Side-chain changes in a nanobody against a bacterial DUF433 protein

The target, a bacterial DUF433 domain-containing protein: MKLDRITINPARMNGQPSIRDLRLTVRRVIELLALYPDRDDLRREYPELEDEDIRQALLYAAACLDDRIVESPVTYEVDPSASIAAH

The starting nanobody: QVQLQESGGGLVQAGSSLRLACAATGSISRINSMGWYRQAPGKQRGMVAIIFKPGITGYADSVKGRFTISRDNAKNTVYLQMNSLKPEDTATYYCHANLSIFLSLDNEEYNYWGQGTQVTVSS

This is the structural model for those sequences.
Amino acid sequence: MKLDRITINPARMNGQPSIRDLRLTVRRVIELLALYPDRDDLRREYPELEDEDIRQALLYAAACLDDRIVESPVTYEVDPSASIAAH
Amino acid sequence: QVQLQESGGGLVQAGSSLRLACAATGSISRINSMGWYRQAPGKQRGMVAIIFKPGITGYADSVKGRFTISRDNAKNTVYLQMNSLKPEDTATYYCHANLSIFLSLDNEEYNYWGQGTQVTVSS
Repeated sequence: MKLDRITINPARMNGQPSIRDLRLTVRRVIELLALYPDRDDLRREYPELEDEDIRQALLYAAACLDDRIVESPVTYEVDPSASIAAH
Repeated sequence: QVQLQESGGGLVQAGSSLRLACAATGSISRINSMGWYRQAPGKQRGMVAIIFKPGITGYADSVKGRFTISRDNAKNTVYLQMNSLKPEDTATYYCHANLSIFLSLDNEEYNYWGQGTQVTVSS
């Protein structure tokens, strides 16, 4: 998984994961998705935010929530077509 | 609770290399990032390098190209390979772990620190 839109710079935003060279953190993008459930409204208010930026912010957050990274695999089914962690 | 143990510090000549290690124990499944900070006498503690759970890394400008952070998930250990050391790299190096996915530094319950290991680079 290549997340080349997600940047980390200790000199900016206290090193928080951020979008490209924008002053937008991954956290803020996720908040904006909740605040603007209609993607056309989001695009009008934040025209600098590209669809790939949103996709990678969500992938970053999902990877951080995956509890299998640290442990031996726990046997359970994961539906690769699902957009939620309902398993 | 997370416990962090640093190792690998020492006294070296300029131009030399060192490799620091930080082993994490305890509630390690909750860790979202690990990294290294350093503090020289009379200076504030500053971030040197960090690695996040998905594998994305960040470096201070002063160490880019010379230092490399890496992680061994089987050992729950992060490493800092420090090449081309300069006297300016002399500091106490602290291992850091953060439990938030967004790196929340203000909440002490999300932040864990090692006791530090001294790196001294002589000219």

The target site combined helical residues (Val26, Arg27, Ile30, Tyr60, Ala61, Ala63, Cys64, Leu65) with loop residues (Leu3, Ile6, Ile8, Pro10, Asn14 to Pro17, Asp66). Numbering runs sequentially along each chain, without an antibody scheme. All structures and binding outcomes here were predicted by computer rather than measured. Each step altered the template, meaning the best design so far.

The first step, p.Leu105Gln in the binder's CDR3, came out behind in the prediction. Neither the starting design nor this more polar variant had a reliable pose, so contacts could not explain the result.

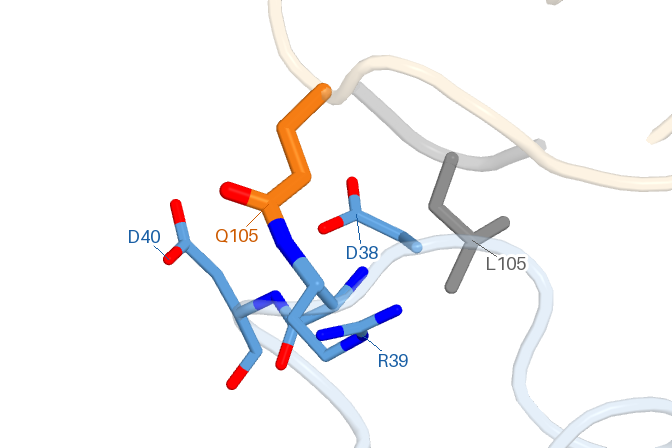
The p.Leu105Gln change near target Asp38, Arg39 and Asp40, with the old binder laid onto the new pose (old side chain gray, new orange, target blue). These views use one predicted model apiece and draw its polar contacts as dashes; only those that persist from model to model count as bonds in the text.

The pair p.Asn32Ile/p.Ile56Met gave a large predicted gain and became the template. A defined pose emerged, with Ile32 in CDR1 against target Cys64, and Met56 in CDR2 among target Leu3, Ile6, Ile8 and Tyr60. Both nonpolar side chains plausibly suited these greasy surfaces, but neither could be credited alone.

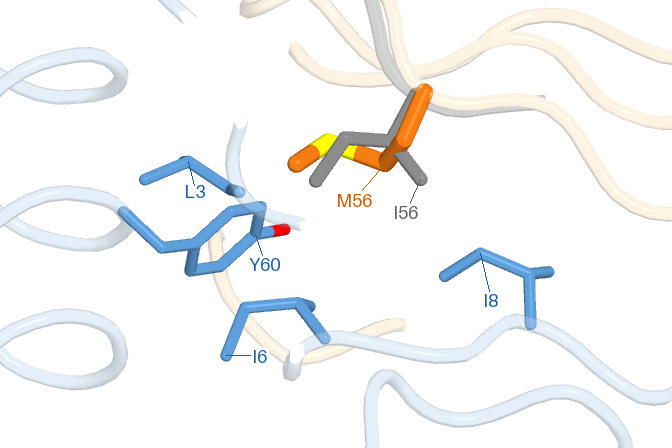
The p.Ile56Met change with target Leu3, Ile6, Ile8 and Tyr60.

With p.Ile32Ser, the design underperformed badly in silico. Isoleucine had rested on target Cys64, whereas small, polar serine left no dependable pose. Even with Met56 present, position 32 seemed to need nonpolar bulk.

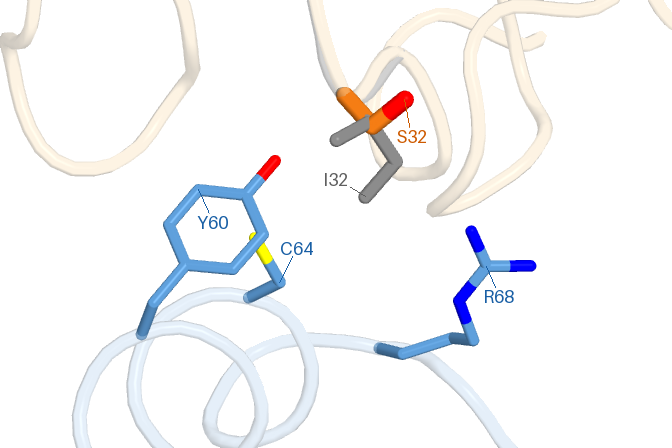
The p.Ile32Ser variant laid onto the earlier pose, with target Tyr60, Cys64 and Arg68.

The CDR3 change p.Ile101Met was expected to make a stronger binder and was carried forward. Isoleucine had made a backbone hydrogen bond to target Tyr60 and contacted Ala61 and Cys64. Methionine kept these and extended its packing to Tyr60 and Leu65, although binder Phe52 lost touch with Tyr60. The longer, flexible chain probably followed the helix surface better.

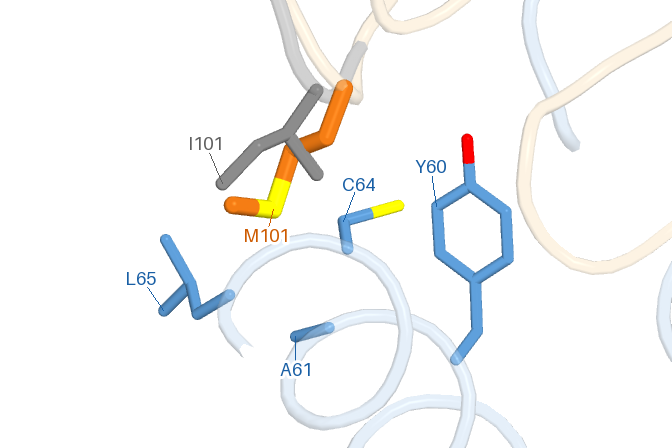
The p.Ile101Met change with target Tyr60, Ala61, Cys64 and Leu65.

Combining p.Phe52Met/p.Phe102Leu brought a large predicted loss. Phe52 in CDR2 had lain against target Ile8 and Pro17, and Phe102 in CDR3 against Val26, Arg27 and Ile30. Without the rings, the binder could not be placed reliably. Shape may have mattered beyond hydrophobicity, though either change could have been responsible.

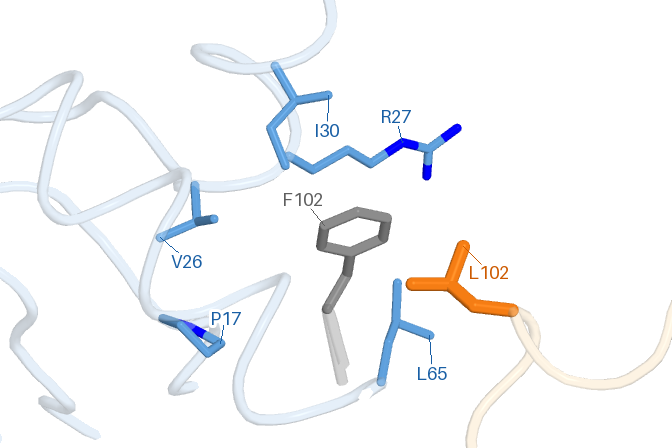
The p.Phe102Leu change laid onto the earlier pose, with target Pro17, Val26, Arg27, Ile30 and Leu65.

In CDR3, p.Leu103Phe underperformed in silico. Leucine had sat against target Gly15 and Gln16, while phenylalanine only grazed the stretch from Asn14 to Pro17. Binder Phe52 regained Tyr60, but the rigid new ring apparently fitted this loop less well.

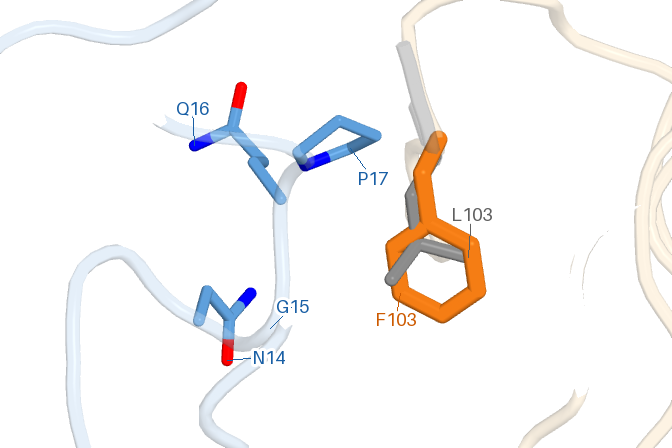
The p.Leu103Phe change with target Asn14, Gly15, Gln16 and Pro17.

The CDR2 pair p.Gly58Tyr/p.Tyr59Phe came out far behind in the prediction. Both original residues had only brushed target Ile8 and Pro10, yet the variant had no trustworthy pose. A ring replacing glycine may have crowded the target loop, although the lost hydroxyl at 59 could also have contributed.

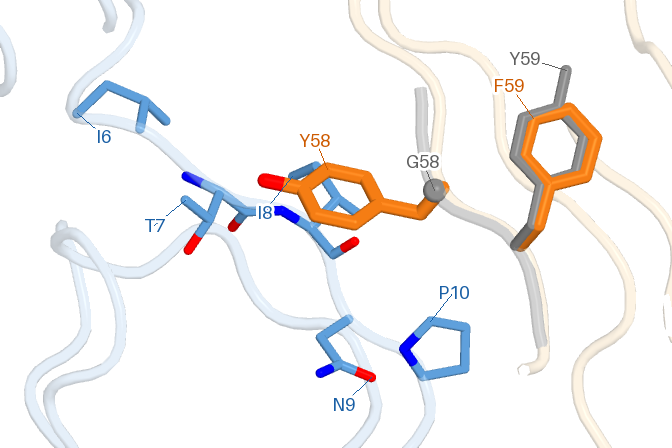
The p.Gly58Tyr/p.Tyr59Phe variant laid onto the earlier pose, with target Ile6 to Pro10.

The design with p.Phe52Gly/p.Leu103Phe was expected to be a much weaker binder. Its pose was uncertain, with no support for the former packing of Phe52 on target Ile8 and Pro17 or Leu103 on Gly15 and Gln16. Since Phe103 alone had cost less, removing the ring at 52 probably added to the damage.

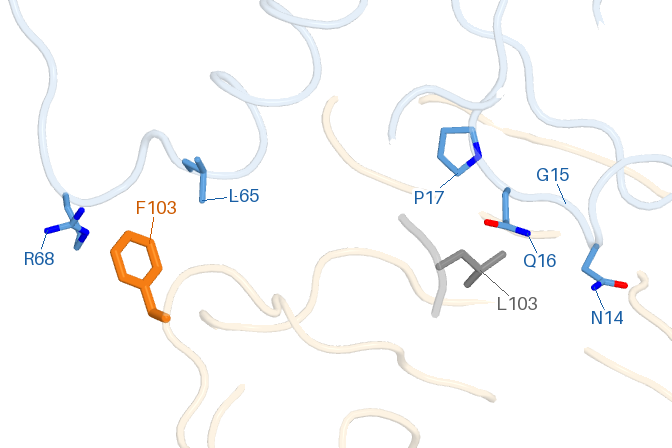
The p.Leu103Phe change laid onto the earlier pose, with target Asn14 to Pro17, Leu65 and Arg68.

A predicted loss followed p.Phe102Trp. Tryptophan still met target Val26 and Arg27 but gave up phenylalanine's contact with Ile30. The larger ring may have been unable to settle as deeply against the helix.

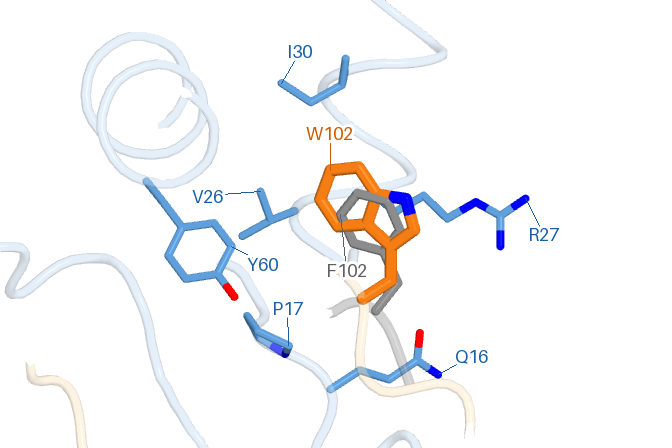
The p.Phe102Trp change with target Gln16, Pro17, Val26, Arg27, Ile30 and Tyr60.

The CDR3 change p.Ser104Asp outperformed the template in silico and was kept. Neither serine nor aspartate touched the target consistently, so the contacts did not explain the gain. In the new template, binder Phe52 again reached target Tyr60.

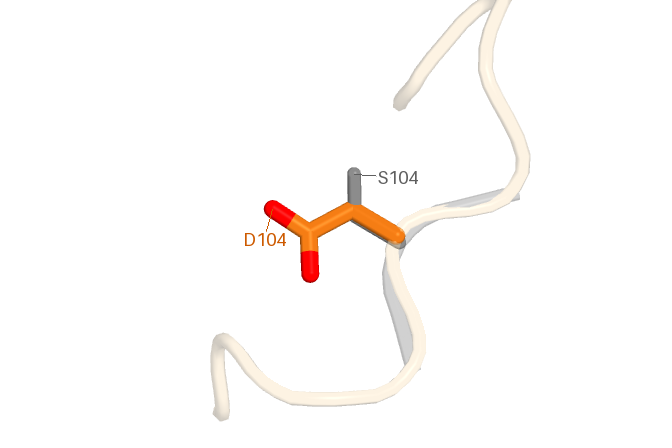
The p.Ser104Asp change, with no target residue close enough to draw.

For p.Phe52Ile/p.Thr57Val in CDR2, the predicted loss was large. Phe52 had spanned target Ile8, Pro17 and Tyr60, while Thr57 had merely skimmed Ile8, and the variant lacked a reliable pose. The missing ring was the likelier cause, though the changes were not separated.

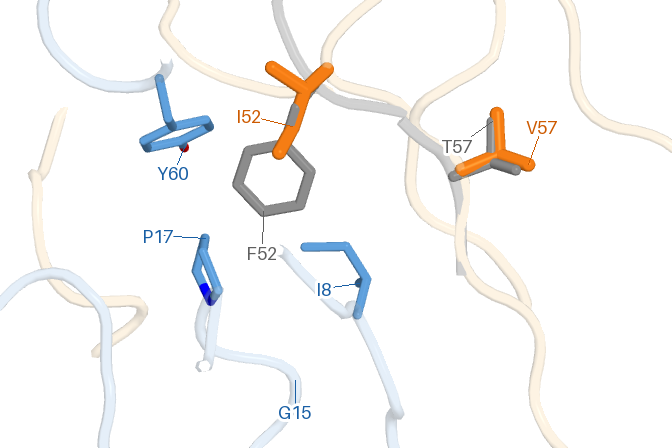
The p.Phe52Ile/p.Thr57Val variant laid onto the earlier pose, with target Ile8, Gly15, Pro17 and Tyr60.

With p.Met101Asp, the design fell far behind in the prediction and lost its defined pose. Methionine had covered target Tyr60, Ala61, Cys64 and Leu65 while its backbone bonded to Tyr60. A short, charged side chain would be costly to bury there, which may explain why both isoleucine and methionine fared better.

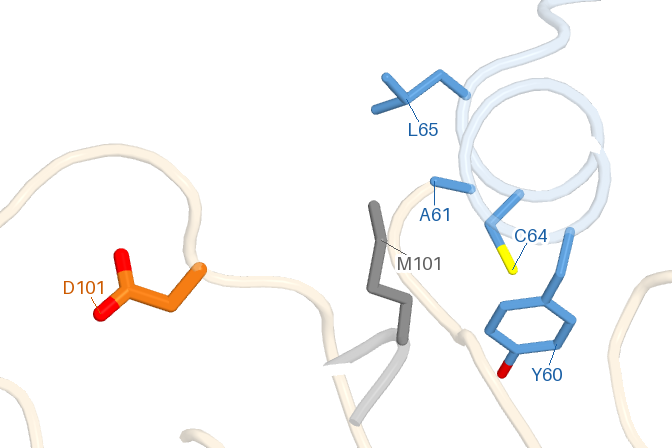
The p.Met101Asp variant laid onto the earlier pose, with target Tyr60, Ala61, Cys64 and Leu65.

The pair p.Gly58Asp/p.Tyr59Gln underperformed heavily in silico. Gly58 had lightly touched target Ile8 and Pro10, and Tyr59 only Pro10, but these polar replacements left the pose unresolved. Glycine's small size or backbone freedom may have mattered, though position 59 again changed with it.

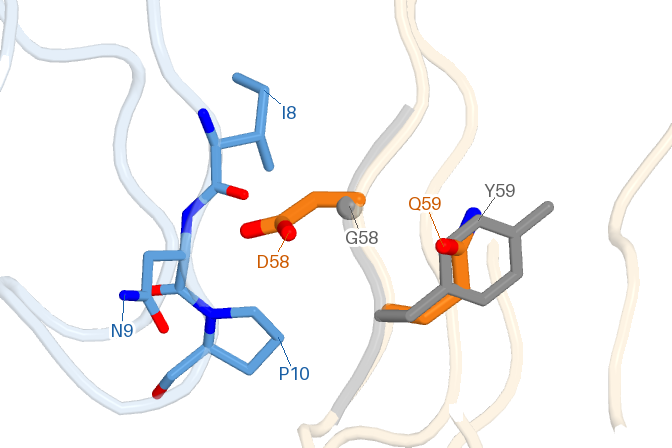
The p.Gly58Asp/p.Tyr59Gln variant laid onto the earlier pose, with target Ile8, Asn9 and Pro10.

Alone, p.Phe52Val was expected to give a far weaker binder. Valine retained target Ile8 but not Pro17 or Tyr60. Binder Leu103 moved from target Gly15 and Gln16 to Pro17, and binder Asp104 formed a salt bridge with target Arg27, which did not compensate. This isolated position 52 and suggested that its broad ring tied the target's loop and helix surfaces together.

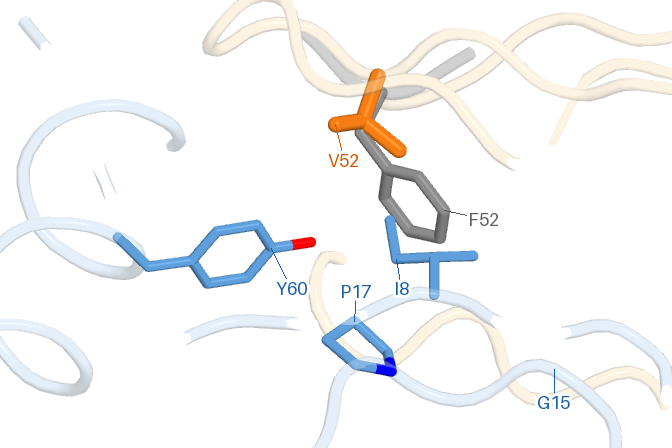
The p.Phe52Val change with target Ile8, Gly15, Pro17 and Tyr60.

The change p.Gly58Ile produced a large predicted loss. Glycine had grazed target Ile8 and Pro10, whereas isoleucine, in a different pose, lay against Leu3, Ile6 and Tyr60, the surface held by Met56 in the template. As with tyrosine and aspartate, the original arrangement seemed unable to accommodate a side chain here.

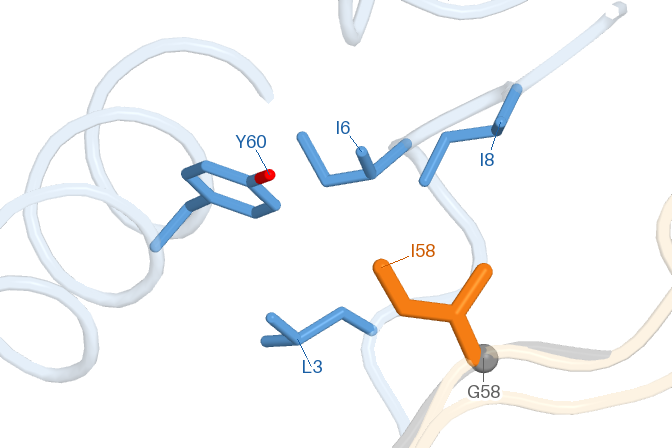
The p.Gly58Ile change with target Leu3, Ile6, Ile8 and Tyr60, the old binder laid onto the new pose.

With p.Met56Asn, the design came out behind in the prediction. The pose shifted, and asparagine hydrogen-bonded to the backbone of target Leu3 and Ile6. It still packed against Ile6 and Ile8 but lost methionine's packing with Leu3 and Tyr60. The new bonds apparently did not repay the lost nonpolar contact.

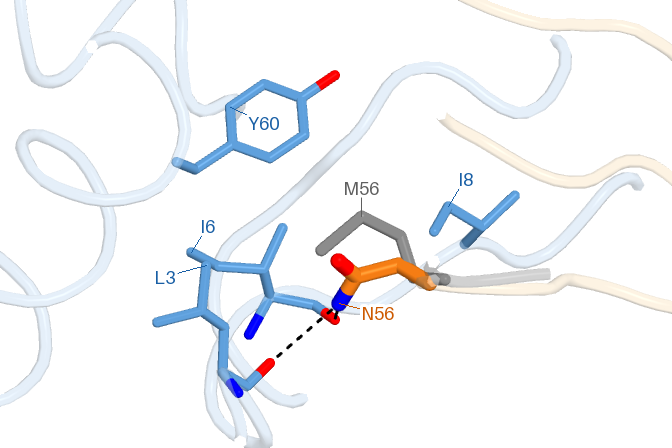
The p.Met56Asn change with target Leu3, Ile6, Ile8 and Tyr60.

The best design overall carried p.Asn32Ile/p.Ile56Met/p.Ile101Met/p.Ser104Asp. It had a confidently modelled interface and was expected to be a far stronger binder than the start.

Its sequence: QVQLQESGGGLVQAGSSLRLACAATGSISRIISMGWYRQAPGKQRGMVAIIFKPGMTGYADSVKGRFTISRDNAKNTVYLQMNSLKPEDTATYYCHANLSMFLDLDNEEYNYWGQGTQVTVSS

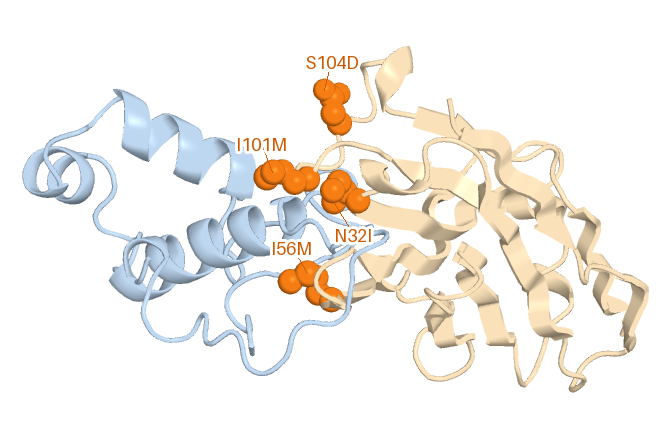
The final complex, with the target pale blue, the binder pale orange and side chains differing from the start as orange spheres.

For this target, the predictions favored closely fitted nonpolar side chains: binder Ile32 on target Cys64, flexible Met56 at the Leu3, Ile6, Ile8 and Tyr60 patch, and Met101 along the helix from Tyr60 to Leu65. They favored phenylalanine at 52 across Ile8, Pro17 and Tyr60, phenylalanine at 102 against Val26, Arg27 and Ile30, and leucine at 103 beside Gly15 and Gln16. Glycine was preferred at 58 and, for unclear reasons, aspartate at 104.

Other modelled contacts went untested. Binder Met47, in the framework, lay on target Pro10 and Gly15, binder Lys53 bonded to the backbone of Cys64 and Asp66, and binder Pro54 rested on Tyr60, Ala63 and Cys64. The predictions argued against polar replacements at 32, 56 and 101, a smaller side chain at 52, added bulk at 58, and larger side chains at 102 or 103.